Side-chain swaps in a minibinder against a bacterial dTTP/UTP pyrophosphatase

The starting design is a 65-residue minibinder that lays two helices against its target, a bacterial dTTP/UTP pyrophosphatase. Nothing here is measured: the structures are predictions, and each effect described rests on a computer model's rating of the interface.

Target sequence: MASASPRRQDLLDALGIKYKSVPAELDEHFFPGELPRKAAERVAREKAEAVARNFEHGLILAADTIVVCDGKVLGKPQDEDDAFLMLSHLSGKSHEVITAVCIKDIDQAESEVESEVTRVYFRSLSPMEIRTYISSGEAMDKAGAYGIQGLGSVFVERIDGCYFNVVGLPISRVYGMLARRGTNILRNE

Starting design: NEREEIERALADLIEMIEVFRRYLKRFIKEGEEAPEESLELLIDFHANIIRSFEELQEKVEELQQ

The predicted pose of the binder on its target:
Amino acid sequence: MASASPRRQDLLDALGIKYKSVPAELDEHFFPGELPRKAAERVAREKAEAVARNFEHGLILAADTIVVCDGKVLGKPQDEDDAFLMLSHLSGKSHEVITAVCIKDIDQAESEVESEVTRVYFRSLSPMEIRTYISSGEAMDKAGAYGIQGLGSVFVERIDGCYFNVVGLPISRVYGMLARRGTNILRNE
Amino acid sequence: NEREEIERALADLIEMIEVFRRYLKRFIKEGEEAPEESLELLIDFHANIIRSFEELQEKVEELQQ
């Protein structure tokens, strides 16, 4: 797994999947005019390639998650004031969470990239609620300044799509991608 | 009661104004280096402050009744 995300590790752990967690060290840039979904797919591929250089065999799983609201990509907040503005922007609206997944097969010198979009609906948030959430420290390492697990769950009225995609890894899609490559995680074979 | 509601709304508005002030000051200091997305968030947040202020005015006007 080419990710430092504890949330993605928790999801894989819950499935009993054996993996090595190796962070990908790269600068996650969006290019001017690049569609958000395509940017997430490109970044996921770049993460997989960066990690793959350290291994001679196996499958590399990489992911990238972005938040898009009113056509604008929201990254990780730079500080608590940035987090406050981001949550204020999401308040009372819906937004898209896009997670791209790349599976790199080192042995076959092949890669496959797919992405999943889930729409998330926030209730209206008061400034006090926003400040209290930011004070928890939960906001700062997440795109859009929130996580649907943990304390951020109280902001979400509903979703249209995959919950696990919002967490950071669309498990059903990943399962299908792995199964097509001969890996069946339900059978642990 | 209505007075407590007004005090909470005022406190919320003050918090938003202080966040706006700090963010704007940073934005002006960074100049051309500031991300374009930061300007859009700032403009949207300014609109949110205006709405919050209008809501406070409505609550105060209700005291006349």

Residues numbered up to 65 below are the binder's, and all higher numbers are the target's. The site centers on a target helix carrying D81, D82, F84, L85, S88 and H89. Beside it lie a strand with K72 and L74, a loop with D79, and another helix with P127, M128 and R131.

On the binder's first helix, D12 and M16 rest against P127, while E15 touches F84 and forms a salt bridge with R131. Farther along, V19, R22 and Y23 gather around D81, and R26 pairs with D79. On the second helix, E40 lies against K72, L41 meets L74 and H89, D44 hydrogen-bonds to H89, and F45 covers F84, L85 and S88. Each step alters the working design, meaning the best so far, and is compared with it.

Step 1. The swaps are V19K and F45Y. Binder V19 sits against target D81 and F84, and F45 lies over F84, L85 and S88. Predicted binding is greatly reduced, and the starting design stays. The variant cannot be placed with confidence, so it offers no new contacts to read. Both swaps bring polar groups toward the greasy F84/L85 patch, where shedding water from a charge or a hydroxyl could be costly. Either or both may be responsible.

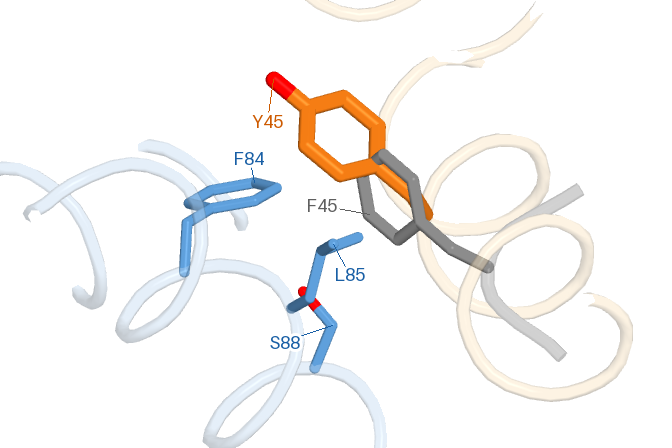
F45Y beside target F84, L85 and S88, with the old side chain in gray, the new one in orange and target residues in blue. Throughout, dashed lines are the polar contacts of just the one model drawn; the text goes by what most predictions agree on, which may be fewer bonds.

Step 2. F45Y now comes with L41V. On the binder's second helix, L41 touches target L74 and H89, one turn from where F45 meets the central helix. This pair ranks far worse and is dropped, again with no reliable pose. Valine is shorter than leucine and less comfortable in a helix, so it may leave a gap. Sharing F45Y with step 1 makes the tyrosine a suspect, although it is never tested alone.

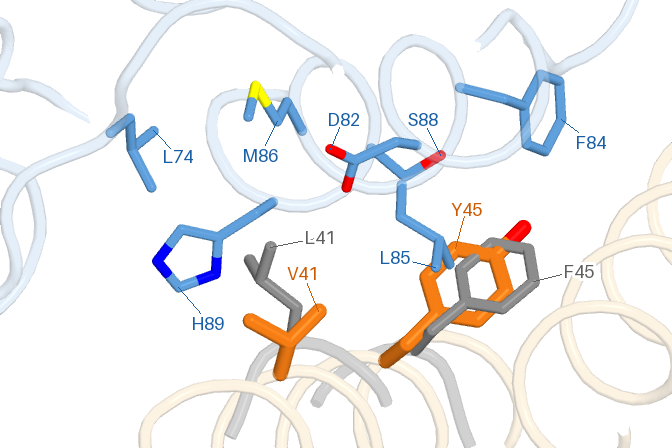
F45Y and L41V, with target residues including L74, F84, L85, S88 and H89.

Step 3. M16T replaces the methionine resting on target P127, and F45P replaces the ring over F84, L85 and S88. The combination is expected to hurt badly and is not kept. The model settles on no dependable arrangement. Proline lacks the backbone NH that a helix needs, so it plausibly distorts the second helix as well as removing a broad hydrophobic surface. The threonine's share cannot be separated out.

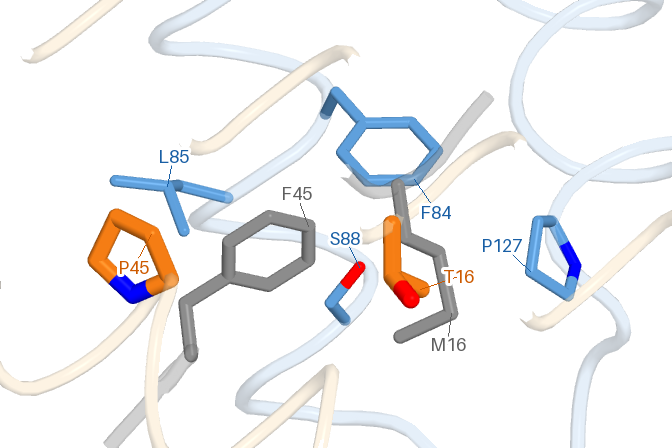
F45P and M16T near target F84, L85, S88 and P127.

Step 4. D12N and E15I replace two acids on the first helix. D12 touches target P127, while E15 touches F84 and pairs with R131. The variant ranks better and becomes the working design. N12 stays against P127 and adds a hydrogen bond to the backbone of M128. I15 gives up the salt bridge but nestles among F84, P127, M128 and R131. Elsewhere, binder N48 gains a hydrogen bond to S88, and R22 no longer sits close to the like-charged R131. Position 15 seems to face a largely nonpolar hollow, lined in part by the arginine's carbon chain, though the credit belongs to the swaps jointly.

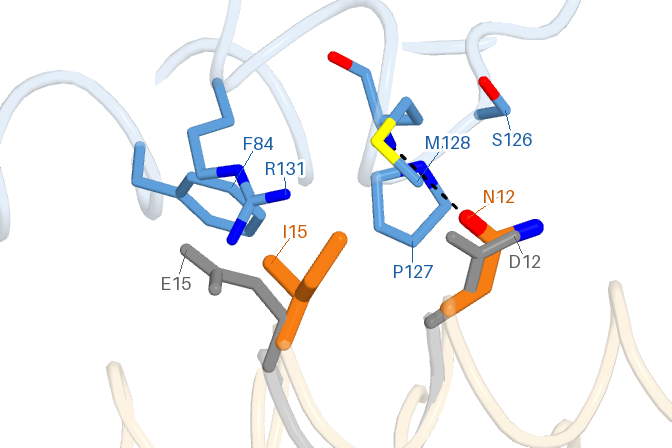
E15I and D12N with target F84, P127, M128 and R131.

Step 5. The single swap L42F enlarges a binder leucine that only grazes target L85. It is predicted to be harmful, so L42 stays. The phenylalanine makes the same marginal contact, and the interface does not explain the decline. One possibility is that the ring fits poorly within the binder itself.

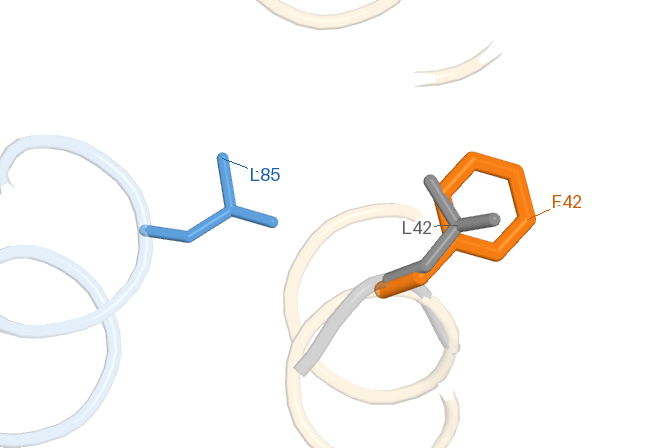
L42F next to target L85.

Step 6. N12M and I15Q alter the residues that bond to the target's M128 backbone and fill the hollow beside F84. Predicted binding is essentially unchanged, and the working design keeps N12 and I15. M12 loses the hydrogen bond but spreads over P127, M128 and R131, while Q15 only brushes R131. Contacts also shift farther away: binder E37 reaches L74 and E40 reaches H89, though E40 also nears the like-charged D70. V19 loses its packing on F84, and R22 and Y23 lose theirs on D81. Methionine may be replacing some of the nonpolar contact that isoleucine supplied.

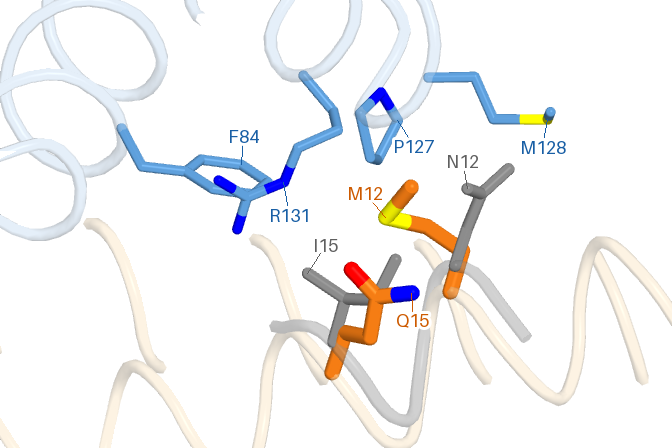
N12M and I15Q with target F84, P127, M128 and R131, the old binder superposed on the new pose.

Step 7. I15W puts the largest side chain where isoleucine touches target F84, P127, M128 and R131. The variant ranks far worse, and I15 is retained. Tryptophan keeps F84 and R131 but loses P127 and M128, and the hydrogen bonds from binder N12 and N48 disappear. At the other end, E36 pairs with K72 and E37 meets L74, while E40 slips off K72 and sits near D70. The ring is probably too large for the hollow and shifts the whole binder. With only one swap made, this is direct evidence that being hydrophobic is not enough here.

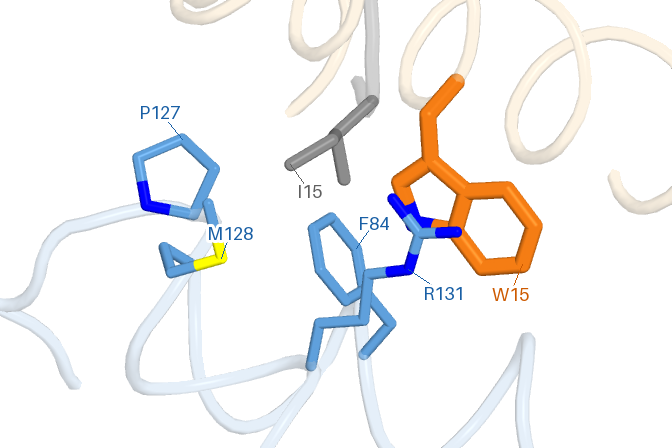
I15W among target F84, P127, M128 and R131.

Step 8. The swaps are R26K and E40G. Binder R26 forms a salt bridge with target D79, and in the working design E40 both leans on K72 and pairs with its charge. Together they are predicted to be helpful, and both are carried forward. K26 preserves the bridge to D79, G40 has almost no contact with K72, and Y23 loses its hydrogen bond to D82. These contacts do not account for the gain. They do suggest that the salt bridge to K72 is dispensable, as exposed ion pairs often are.

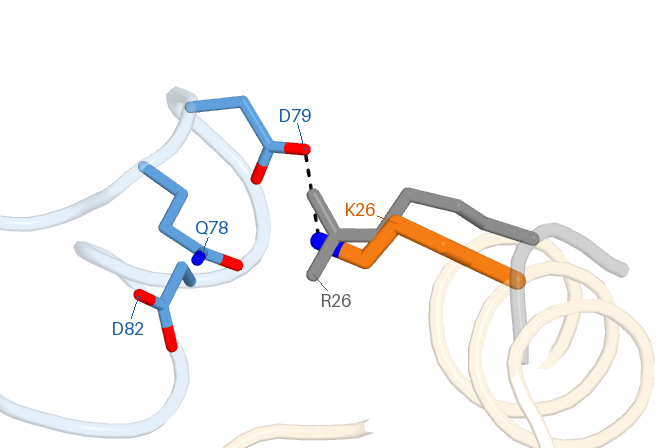
R26K beside target Q78, D79 and D82.

Step 9. I15E returns glutamate to the hollow by target F84, and R22E reverses the charge of the arginine paired with D81. Predicted binding falls sharply, with no trustworthy pose, and neither swap is adopted. The starting design docks with E15, so suspicion falls more on R22E, which would set an acid against D81 in an already acidic stretch. Losing the isoleucine's packing may add to the cost.

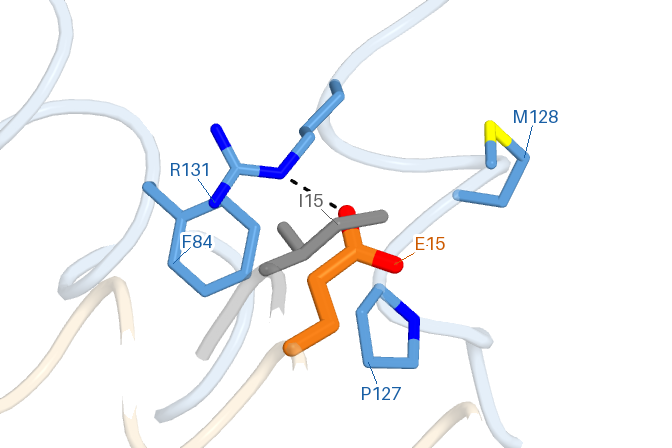
I15E with target F84, P127, M128 and R131.

Step 10. The same positions take aromatic rings, with I15F in the hollow between target F84 and P127 and R22Y in place of the partner of D81. This version ranks far below the working design and is set aside. Its placement is too uncertain to interpret. Phenylalanine may crowd the hollow as tryptophan seems to, and tyrosine cannot supply a positive charge, but the two effects are not separable.

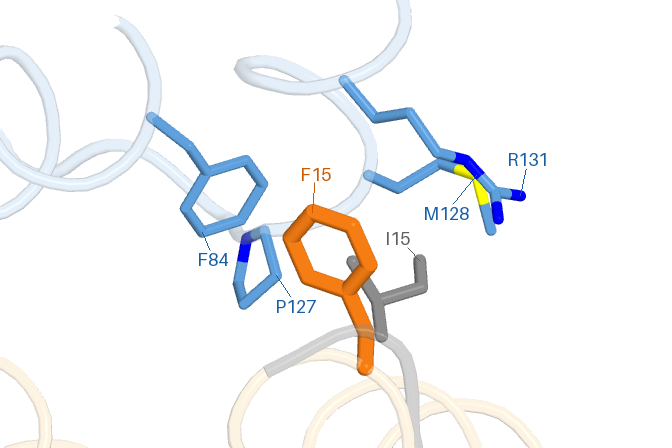
I15F with target F84, P127, M128 and R131, the variant overlaid on the earlier design's pose.

Step 11. E37D shortens a binder glutamate that just brushes target V73, and G40E restores an acid where glycine barely reaches K72. The pair is predicted to be very harmful, leaving the working design as it is. No convincing pose emerges, and such faint original contacts explain little. Earlier designs dock with E40, so aspartate's weaker preference for helices, or the combination, may be the trouble.

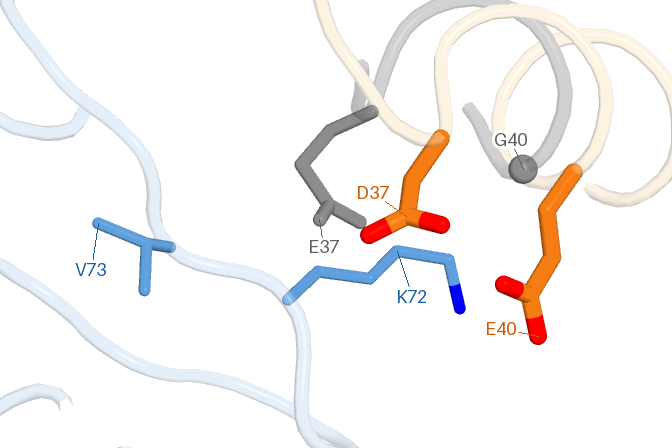
E37D and G40E near target K72 and V73, the variant overlaid on the earlier design's pose.

Step 12. E37Y alone replaces that same glutamate at the edge of target V73. Predicted binding is improved, and Y37 joins the working design. The tyrosine packs against L74, D82 and M86 and hydrogen-bonds to D82, while binder Y23 regains its own bond to D82. Tyrosine appears to suit this mixed surface because its ring can cover nonpolar side chains while its hydroxyl reaches the acid. A position that contributed little now links the target's strand to its central helix.

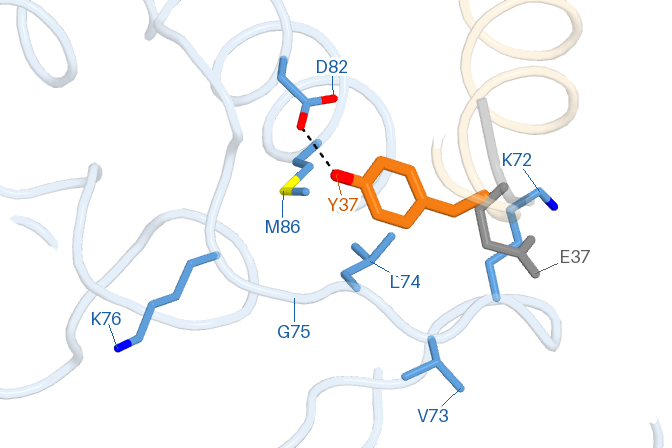
E37Y with target residues including V73, L74, D82 and M86.

Step 13. F45L trims the side chain over target F84, L85 and S88, and N48Q lengthens the one hydrogen-bonded to S88. The swaps are predicted to be harmless but offer no clear gain, so F45 and N48 remain. L45 touches only L85. Q48 lies against S88 and bonds to its backbone, and binder M16 now reaches F84. Neighbors thus seem to cover what the ring vacates, and position 45 need not be aromatic, at least alongside Q48.

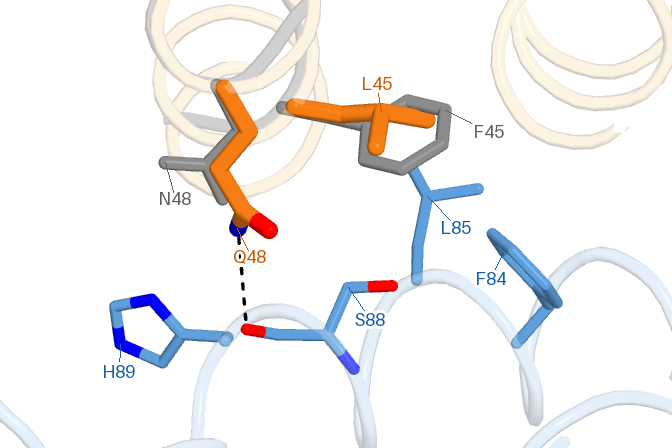
F45L and N48Q against target F84, L85, S88 and H89.

Step 14. D44E adds one methylene to the binder aspartate that hydrogen-bonds to target H89. It is expected to hurt severely, and D44 is kept. The complex is no longer predicted with confidence. Since the charge is the same and nothing else is swapped, geometry is the likely cause: the longer side chain may overshoot the histidine or crowd the surface nearby.

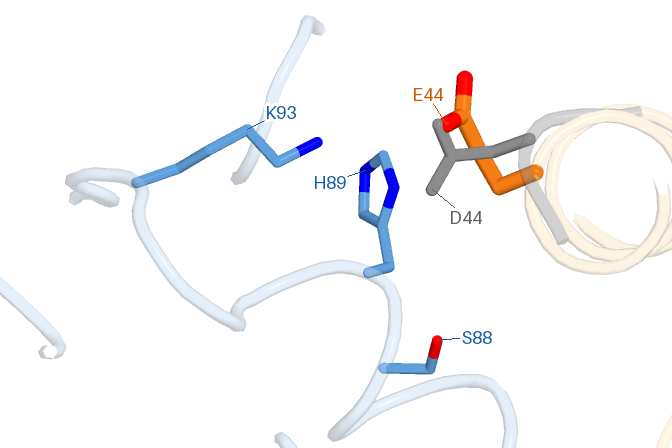
D44E near target S88, H89 and K93, the variant overlaid on the earlier design's pose.

Step 15. Y23S is paired with N48Q. Binder Y23 lies across target D81, D82 and L85 and hydrogen-bonds to D82, while N48 bonds to S88. The result ranks much worse, lacks a credible pose and is discarded. Q48 is tolerated in step 13, which points toward Y23S without proving it. Serine keeps a hydroxyl but is probably too short to reach D82 or cover L85.

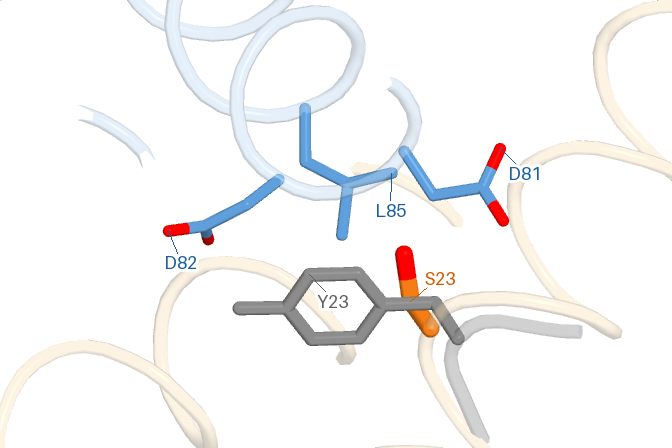
Y23S with target D81, D82 and L85, the variant overlaid on the earlier design's pose.

Step 16. Y23F removes the hydroxyl that bonds to target D82 while keeping the ring, and L42Y enlarges the leucine at the fringe of L85. Predicted binding is heavily reduced, and the working design stands. Again the pose is unresolved. Losing the hydroxyl may matter, but step 8 improves even as that bond disappears, and a ring at position 42 already hurts in step 5. The loss cannot be assigned to Y23F alone.

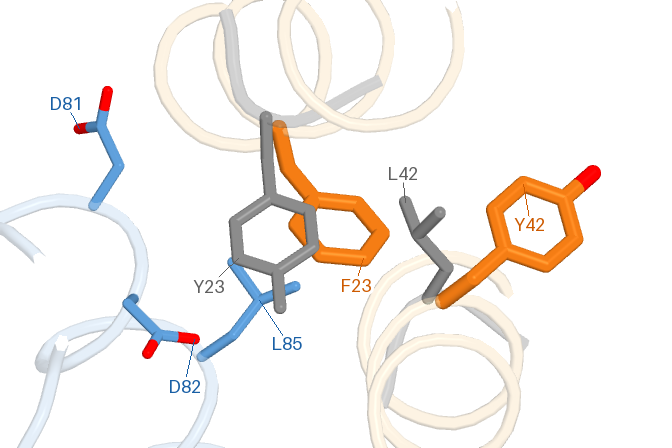
Y23F and L42Y with target D81, D82 and L85, the variant overlaid on the earlier design's pose.

The best design overall is the one from step 12, carrying D12N, E15I, R26K, E37Y and E40G. It ranks far better than the start and has a confidently predicted interface, in which binder P35 also touches target Q78 and L41 extends to L85 and M86.

Final design: NEREEIERALANLIIMIEVFRRYLKKFIKEGEEAPEYSLGLLIDFHANIIRSFEELQEKVEELQQ

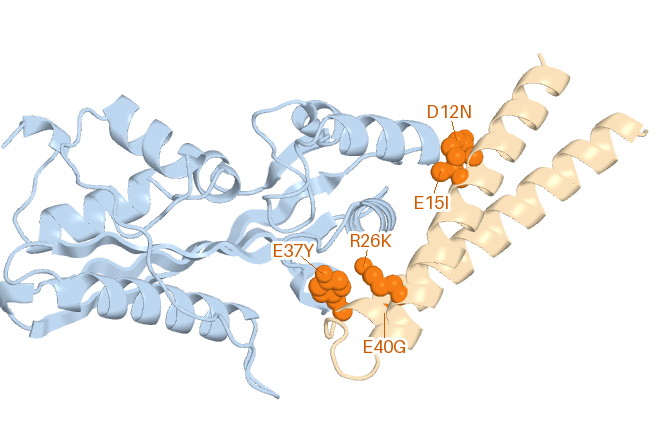
The whole final complex, with the target in pale blue, the binder in pale orange and the side chains that differ from the start as orange spheres.

The predictions favor a binder that covers the target's L74, F84, L85 and M86 with well-fitted nonpolar side chains. V19, L41 and F45 supply much of this cover, with leucine an apparent alternative at 45 when paired with Q48. Toward P127 and M128, they favor the compact I15 together with N12 and M16, although M12 with Q15 does about as well. Around the target's acidic stretch, they favor positive residues at 22 and 26 facing D81 and D79, and tyrosines at 23 and 37 that both pack and bond to D82. The short D44 suits H89, an amide at 48 suits S88, and position 40 needs no salt bridge to K72.

The clearest things to avoid, each predicted from a single swap, are tryptophan at 15, phenylalanine at 42 and glutamate at 44. Paired swaps argue less directly against lysine at 19, losing the positive charge at 22, replacing Y23, shortening the side chains at 37 or 41, and tyrosine or proline at 45.